# Tuning a nanobody against an acylphosphatase

The target, an acylphosphatase from Puniceicoccales: MTDTVFYLDCWFTGHVQGVGFRYQSASTAKGFEVSGTVQNLADGRVYLRAEGEEAEIRAFYDTLAEEMEDYIRDVEVKTGNGARSCQGFSILT

The starting nanobody, numbered sequentially along the chain: EVQLVESGGGLVQPGGSLRLSCAASGVTFSNYTMGWFRQAPGKGREFVATHKVSSKGYRTNYADSVKGRFTISRDNAGNSVYLQMNSLRAEDTAVYYCLFYDIGSGRSGRPRLYWGQGTQVTVSS

Here is the predicted structure of the unmutated complex.
């Protein structure tokens, strides 16, 4: 068995920067078996990558999206399976 | 305590249809996800479809492999979801598991994931 994991890539649009989004993402991630990253993009979006078991990752995403619902205007989500690319959950600058 | 009861599985020929049901009892939440995963022998559980309920309405989501063939819906009067499976193929053969989790207010941390016992779907000539 290889290190293939389910991944979720997510781009949040809205009033998502400067509101604690990245810190909330990392805080929420502590309660899940998830690895990944979250970062602000230069265009004003927040990019989130999450990896792990599919049900766990989808539950993590649903939880985070609900927590930050009032800040999010739109979201683009892409999923798939691939080699693990993240260790732990990190905020990127 | 949440309990999930699946039904509707069976043996069907390729191209046929089945409708799965999942009833959740002990649920009083207004913000939750119900859905379906499936597991073929020797494989992990694979996402099929979800129906998310929140204060802002509903959203559905489907695996690419089932889009256009499967439809998830819910019973507005109760906490039940249905999976209408049309144009079934041999690769749809699996045990289908109902999933429920309460998204909550966002302050509770990780929601508890509840799984049903599974219902077998077999697509064979």
């Amino acid at each position: 068995m290889t290190d293939t994991v389910f991944y979720l890539d997510c781009w949040f649009t809205g009033h998502v920067q400067g509101v604690g989004f990245r810190y909330q993402s990392a805080s929420t991630a502590k309660g899940f078996e998830v690895s990944g990253t979250v970062q602000n993009l230069a265009d004003g979006r927040v990019y989130l990558r999450a990896e792990g078991e599919e049900a766990e990752i989808r539950a993590f995403y649903d939880t985070l999206a609900e927590e930050m619902e009032d800040y999010i205007r739109d979201v683009e989500v892409k999923t798939g399976n691939g080699a693990r690319s993240c260790q732990g959950f990190s905020i990127l600058t | 305590e949440v309990q999930l009861v699946e039904s509707g599985g069976g043996l069907v020929q390729p191209g046929g249809s089945l409708r799965l049901s999942c009833a959740a009892s002990g649920v009083t939440f207004s913000n939750y996800t119900m859905g379906w995963f499936r597991q073929a022998p020797g494989k992990g559980r694979e996402f099929v479809a979800t129906h998310k309920v929140s204060s802002k309405g509903y959203r559905t989501n489907y695996a690419d492999s089932v889009k256009g063939r499967f439809t998830i819906s819910r019973d507005n009067a109760g906490n039940s979801v249905y999976l209408q499976m049309n144009s079934l193929r041999a690769e749809d053969t699996a045990v289908y598991y109902c999933l429920f989790y309460d998204i909550g207010s966002g302050r509770s941390g990780r929601p508890r994931l509840y799984w049903g016992q599974g219902t077998q779907v077999t697509v064979s000539s």

Every structure here is computed, and every verdict on binding is a prediction drawn from those structures, not a measurement.

1. What happens with asparagine in place of the nanobody's Lys56, lysine in place of Arg110 and isoleucine in place of Leu113? Lys56 in CDR2 forms a salt bridge with target Glu69. In CDR3, Arg110 pairs with target Glu56 and lies against Gly31 and Phe32, while Leu113 meets target Ala55. Predicted affinity decreases, and no reliable pose emerges. Disturbing both salt bridges may be responsible, but the replacements cannot be separated.

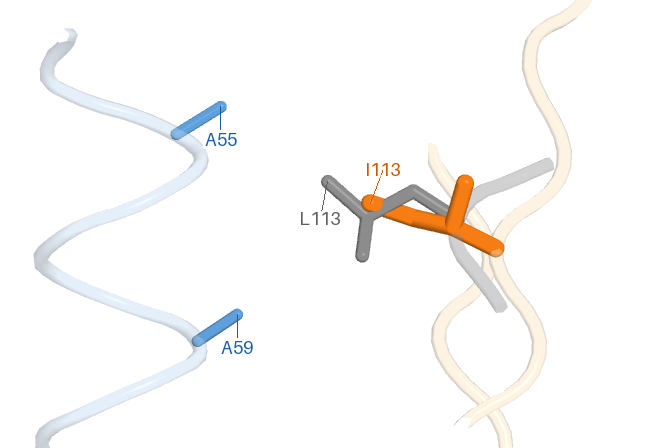
Isoleucine in place of Leu113 near target Ala55 and Ala59, overlaid on the earlier pose, with the old side chain gray, the new one orange and target residues blue. Throughout, dashed lines are the polar contacts of just the one model drawn; the discussion ignores those that don't recur across predictions.

2. How about valine in place of Thr33? This CDR1 threonine hydrogen-bonds to target Asp62. Predicted affinity increases sharply, and the mutant becomes the baseline. Val33 rests against Asp62, and the nanobody's Asn31 now packs against target Glu66, though Arg110 leaves target Phe32. Valine swaps threonine's hydroxyl for a methyl, so a nonpolar fit seems more valuable here than the hydrogen bond.

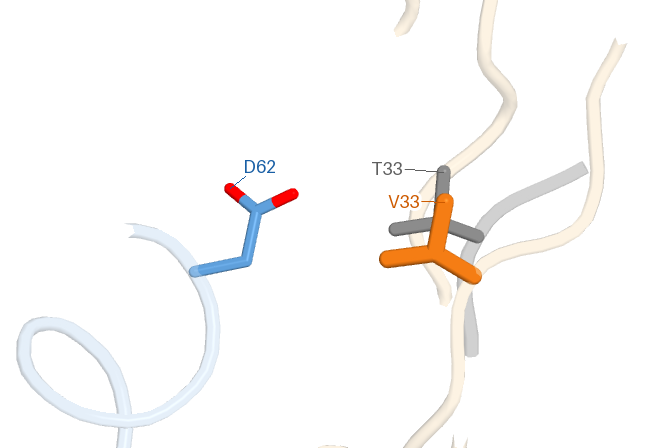
Valine in place of Thr33, beside target Asp62.

3. Does aspartate in place of Ser54 suit CDR2? The serine only grazes target Glu66. The replacement is predicted to diminish binding. Asp54 finds no lasting partner, and the pose shifts, undoing the packing of Asn31, Val33 and Lys56 against target Glu66, Asp62 and Glu69, respectively. This acidic surface probably repels the added negative charge.

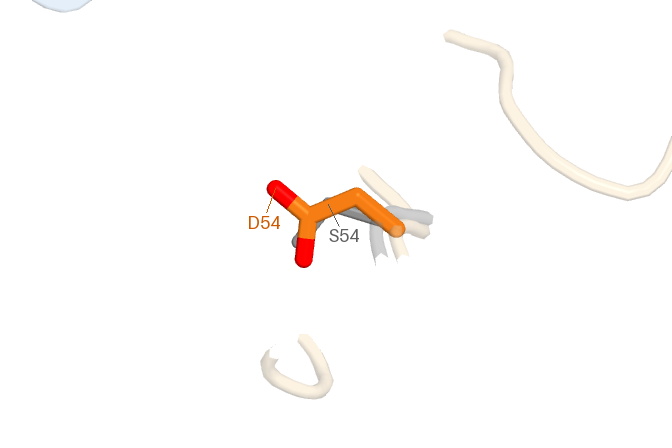
Aspartate in place of Ser54, with the earlier binder overlaid on the new pose.

4. What about methionine in place of Leu99, lysine in place of Ile103 and arginine in place of Leu113, all in CDR3? Leu99 brushes target Ala55, Ile103 covers target Asp62, Thr63 and Glu66, and Leu113 sits on target Ala55 and Ala59. The modelled interface deteriorates badly, leaving no trustworthy pose. Even on an acidic target, positive charges may be poor substitutes for nonpolar packing, though no one replacement can be blamed.

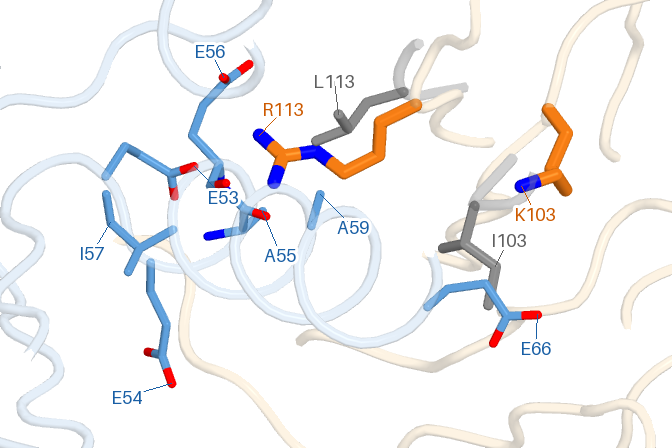
Arginine in place of Leu113 and lysine in place of Ile103, overlaid on the earlier pose near target residues including Ala55, Ala59 and Glu66.

5. How does CDR3 respond to proline in place of Gly109, phenylalanine in place of Arg112 and tyrosine in place of Leu113? Gly109 has no regular partner, Arg112 leans on target Phe32, and Leu113 covers target Ala55 and Ala59. The predicted effect is negative. Pro109 skims target Thr28, Gly31 and Phe32, while Phe112 makes no steady contact. Tyr113 keeps Ala59 but trades Ala55 for packing and a hydrogen bond with target Glu56. The gains apparently fail to offset the lost packing or a stiffer loop.

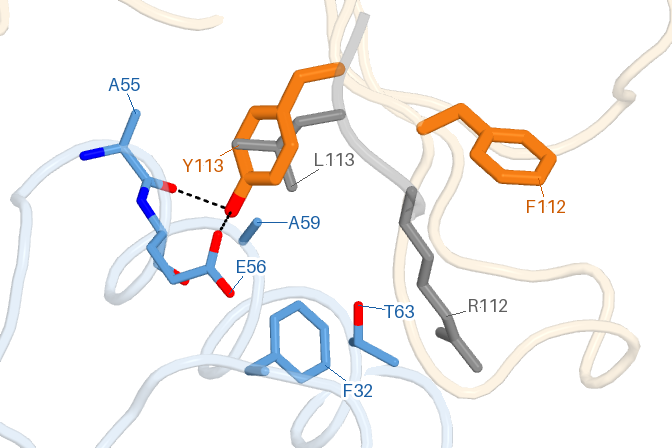
Tyrosine in place of Leu113 and phenylalanine in place of Arg112, with target Phe32, Ala55, Glu56, Ala59 and Thr63.

6. What does glycine in place of Arg107 do? This CDR3 arginine just reaches target Ser27. Predicted affinity is essentially unchanged, so the baseline stays. Gly107 has no consistent contact, suggesting that the long, charged side chain contributes little.

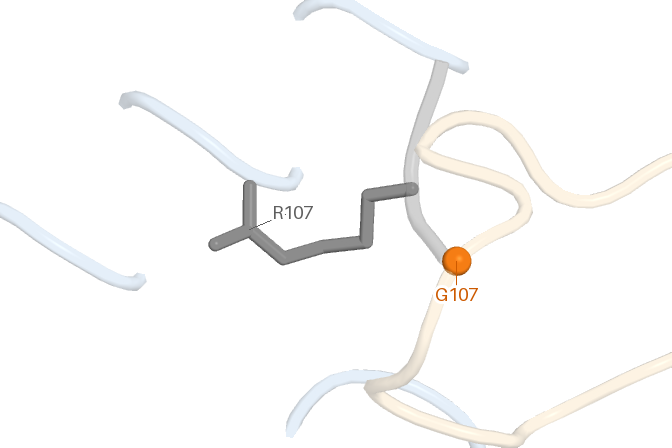
Glycine in place of Arg107, with the earlier binder overlaid on the new pose.

7. Can leucine serve in place of Tyr101? This CDR3 tyrosine lies against target Ala59 and Asp62 and hydrogen-bonds to the latter. The replacement is expected to reduce affinity greatly, and the mutant has no dependable pose. Leucine is hydrophobic but lacks both the flat ring and the hydroxyl, either or both of which may anchor the loop on the target's helix.

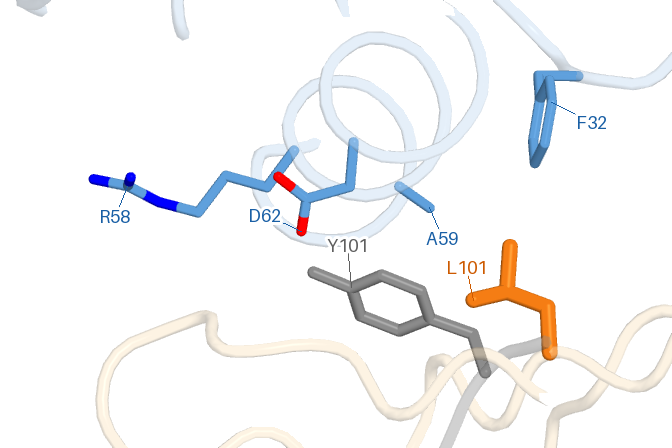
Leucine in place of Tyr101, with target Phe32, Arg58, Ala59 and Asp62.

8. What about isoleucine in place of Leu113 on its own? The leucine contacts target Ala55 and Ala59. The predicted effect is neutral, and the baseline is retained. Ile113 meets the same alanines, whose small nonpolar patch seems to accept either branching pattern.

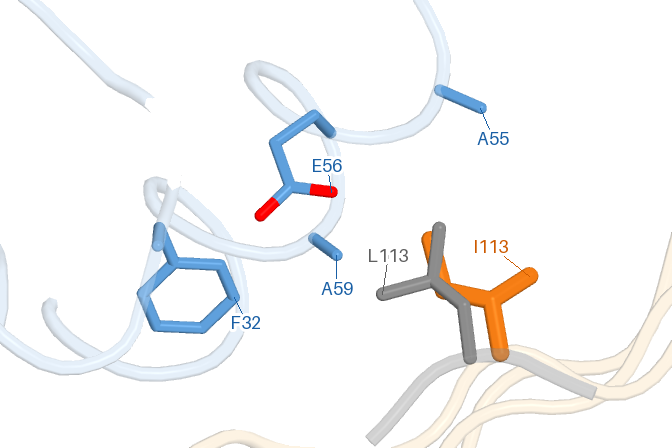
Isoleucine in place of Leu113, with target Phe32, Ala55, Glu56 and Ala59.

9. What comes of leucine in place of Val33, arginine in place of Tyr101 and lysine in place of Ile103? All three original residues press on target Asp62, with Tyr101 also reaching Ala59 and Ile103 reaching Thr63 and Glu66. Predicted affinity decreases steeply, with no convincing pose. Losing the tyrosine could be enough, as mutant 7 suggests, so the other replacements are hard to judge.

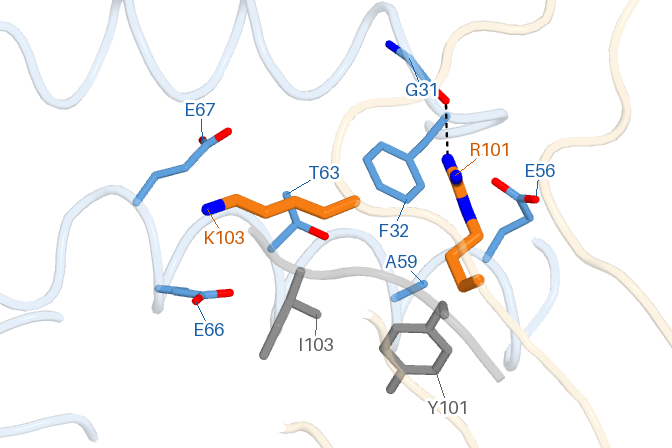
Arginine in place of Tyr101 and lysine in place of Ile103, among target residues including Ala59, Thr63 and Glu66.

10. How does a mutant fare with valine in place of Tyr101, arginine in place of Ser108 and isoleucine in place of Leu113? Tyr101 engages target Ala59 and Asp62, Ser108 has no stable contact, and Leu113 touches target Ala55 and Ala59. The combination is predicted to diminish binding severely, and its placement is uncertain. Ile113 is neutral alone, so the missing tyrosine is the likeliest cause, although Arg108 may contribute.

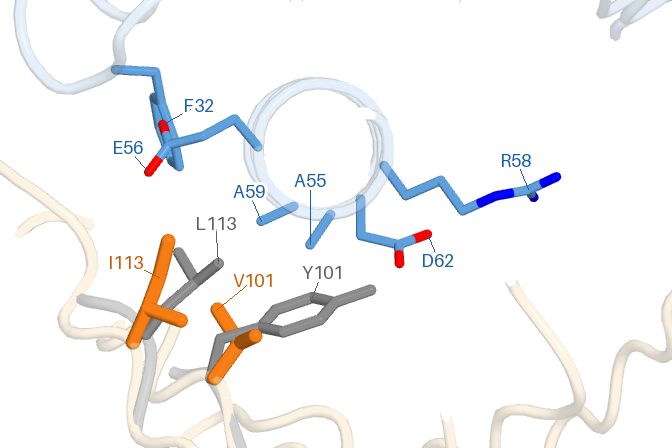
Isoleucine in place of Leu113 and valine in place of Tyr101, overlaid on the earlier pose near target residues including Ala55, Ala59 and Asp62.

11. What follows from glutamate in place of Ser54, isoleucine in place of Leu99 and asparagine in place of Arg107? The originals lightly touch target Glu66, Ala55 and Ser27, respectively. The modelled interface deteriorates. Ile99 still brushes Ala55, Asn107 has no steady partner, and the nanobody's Lys52 gains contact with target Asp62. Glu54 sits close to target Glu66 and Glu69, so repulsion is a plausible cause, echoing mutant 3.

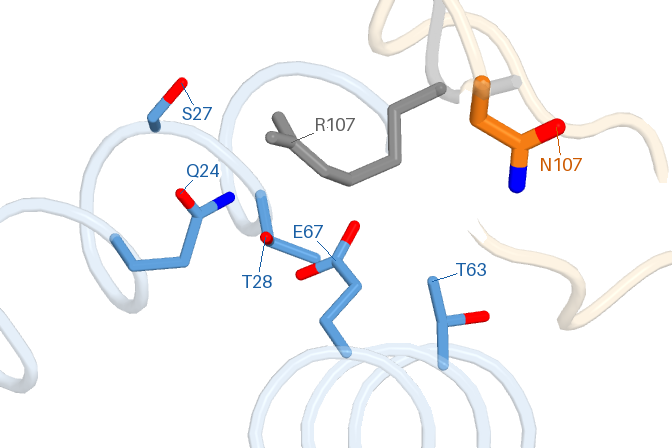
Asparagine in place of Arg107, with target Gln24, Ser27, Thr28, Thr63 and Glu67.

12. How does phenylalanine do in place of Ile103? The isoleucine spans target Asp62, Thr63 and Glu66. The replacement is expected to reduce affinity. Phe103 reaches the same residues, and the nanobody's Lys52 meets Asp62, but Asn31 and Val33 lose their packing on Glu66 and Asp62. The larger ring may push CDR1 off the helix.

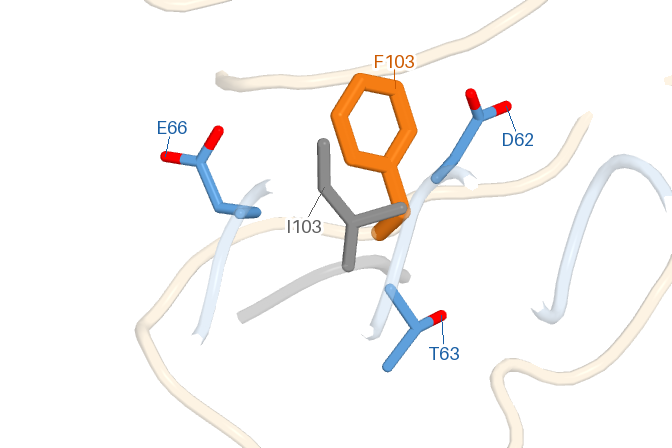
Phenylalanine in place of Ile103, with target Asp62, Thr63 and Glu66.

13. What is the effect of alanine in place of Arg112? The arginine rests on target Phe32, a loop residue. The predicted effect is strongly negative. Ala112 still packs against Phe32, so the contacts do not explain the drop.

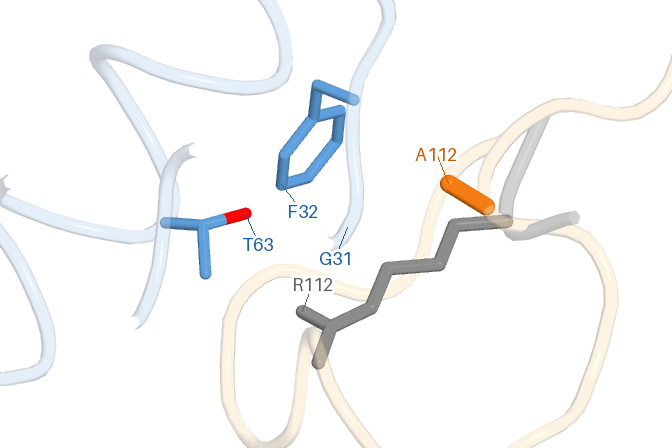
Alanine in place of Arg112, with target Gly31, Phe32 and Thr63.

14. What about threonine in place of Val33, arginine in place of Ser54 and methionine in place of Arg112? Val33 contacts target Asp62, Ser54 skims target Glu66, and Arg112 meets target Phe32. Predicted affinity decreases markedly, and no credible pose is found. Reversing mutant 2 probably contributes, which leaves the value of a positive charge at position 54 unresolved.

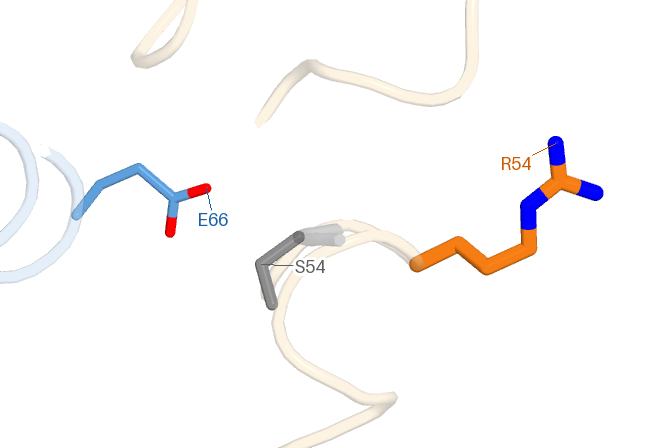
Arginine in place of Ser54 near target Glu66, overlaid on the earlier pose.

15. Does asparagine in place of Asp102 make a difference? This CDR3 aspartate makes only glancing contact with target Thr63. Predicted affinity holds about level, and the baseline stands. Asn102 touches Thr63 just as lightly, so the charge appears to matter little here.

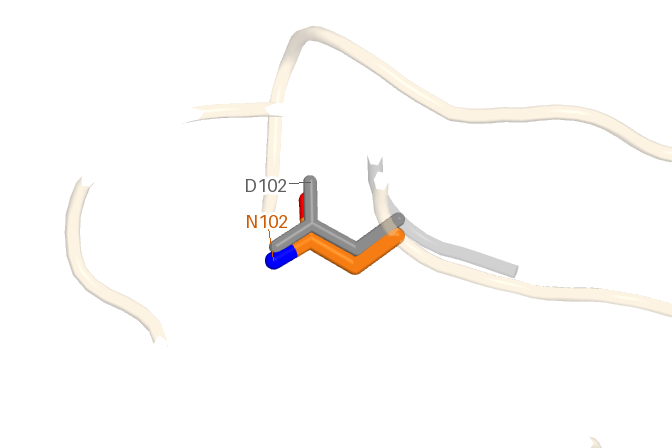
Asparagine in place of Asp102 on the nanobody.

16. What happens with aspartate in place of Tyr101, valine in place of Ile103 and proline in place of Leu113? Together the originals follow the target's helix through Ala55, Ala59, Asp62, Thr63 and Glu66. The modelled interface deteriorates drastically, with no reliable pose. Aspartate would bring like charge near Asp62, valine offers less surface, and proline constrains the backbone, so any of them could contribute.

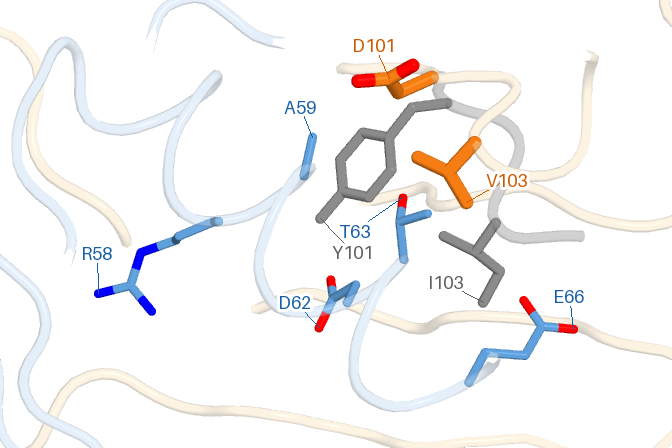
Valine in place of Ile103 and aspartate in place of Tyr101, with target Arg58, Ala59, Asp62, Thr63 and Glu66.

17. How do glycine in place of Arg107, glycine in place of Arg112 and isoleucine in place of Leu113 combine? Arg107 grazes target Ser27, Arg112 lies on target Phe32, and Leu113 covers target Ala55 and Ala59. This mutant is predicted to boost binding, and all three replacements enter the baseline. Gly107 now brushes target Thr28, Gly31, Phe32, Thr63 and Glu67, and Ile113 keeps both alanines. Gly112 has no steady contact, but the nanobody's Arg110 returns to Phe32. Glycine's backbone freedom, which alanine lacks, may let CDR3 settle closer. Gly107 and Ile113 are each neutral alone and Gly112 is untested alone, so credit belongs to the combination.

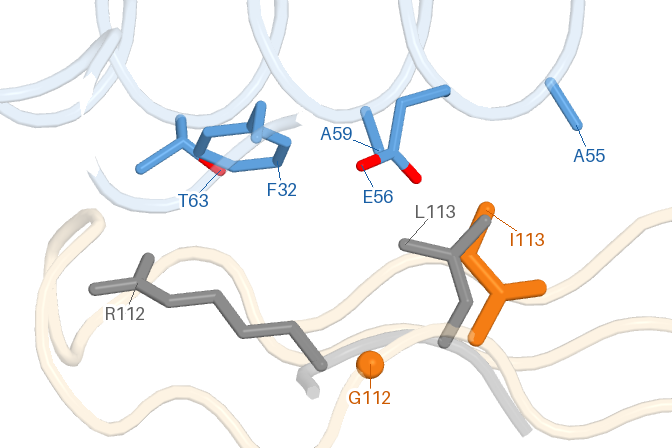
Isoleucine in place of Leu113 and glycine in place of Arg112, with target Phe32, Ala55, Glu56, Ala59 and Thr63.

18. What about tyrosine in place of Ile103, isoleucine in place of Gly107 and lysine in place of Arg110? Ile103 covers target Asp62, Thr63 and Glu66, and Gly107 skims the surface around target Phe32. Arg110 packs on Phe32, hydrogen-bonds to the target's Gly31 backbone and pairs with its Glu56. The combination is expected to reduce affinity substantially. Tyr103 keeps its position's contacts, but Ile107 and Lys110 have no steady ones, and the pose shifts. Val33 leaves Asp62 and the nanobody's Ser55 loses its hydrogen bonds to Glu66, while Asn31 gains one there and Ile113 reaches Glu56. Added bulk and the loss of arginine's branched hydrogen-bonding tip may both hurt.

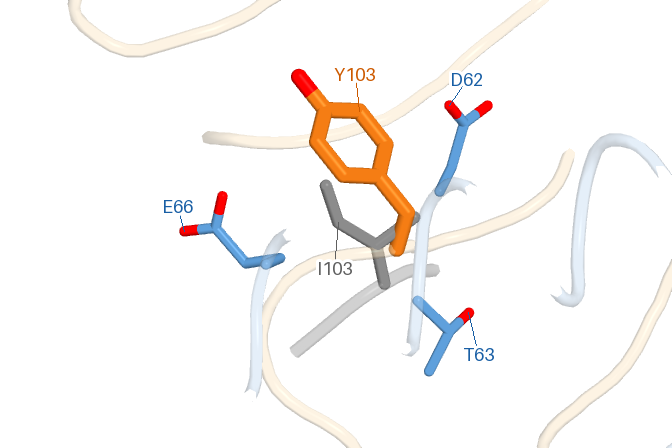
Tyrosine in place of Ile103, with target Asp62, Thr63 and Glu66.

The best design is mutant 17, with Val33, Gly107, Gly112 and Ile113. Its interface is confidently modelled, and its predicted affinity is far above that of the start.

Its sequence: EVQLVESGGGLVQPGGSLRLSCAASGVTFSNYVMGWFRQAPGKGREFVATHKVSSKGYRTNYADSVKGRFTISRDNAGNSVYLQMNSLRAEDTAVYYCLFYDIGSGGSGRPGIYWGQGTQVTVSS

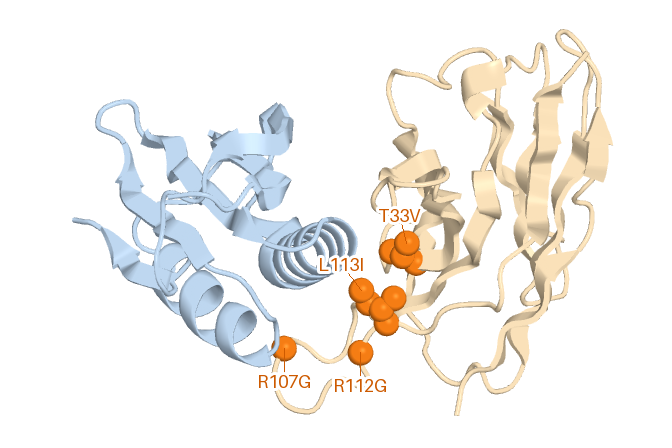
The final complex, with the target pale blue, the nanobody pale orange and the side chains that differ from the start as orange spheres.

The predictions favor close, largely nonpolar packing along this target's acidic helix. On the nanobody, that means valine at 33 against target Asp62, tyrosine at 101 on Ala59 and Asp62, isoleucine at 103 across Asp62, Thr63 and Glu66, and leucine or isoleucine at 113 over Ala55 and Ala59. Framework residues Phe37, Phe47 and Trp115, never varied, cover target Glu54, Ala55 and Arg58.

Polar contacts flank this core: the nanobody's Arg110 reaches target Gly31 and Glu56, Ser55 hydrogen-bonds to target Glu66, and Lys56 pairs with target Asp70. Glycines at 107 and 112 are favored together, alongside Ile113.

The predictions argue against replacing Tyr101, or putting an acid at 54, an aromatic ring at 103 or alanine at 112. Mutants that trade core packing for positive charge also fare poorly in the models, though each carries several replacements at once.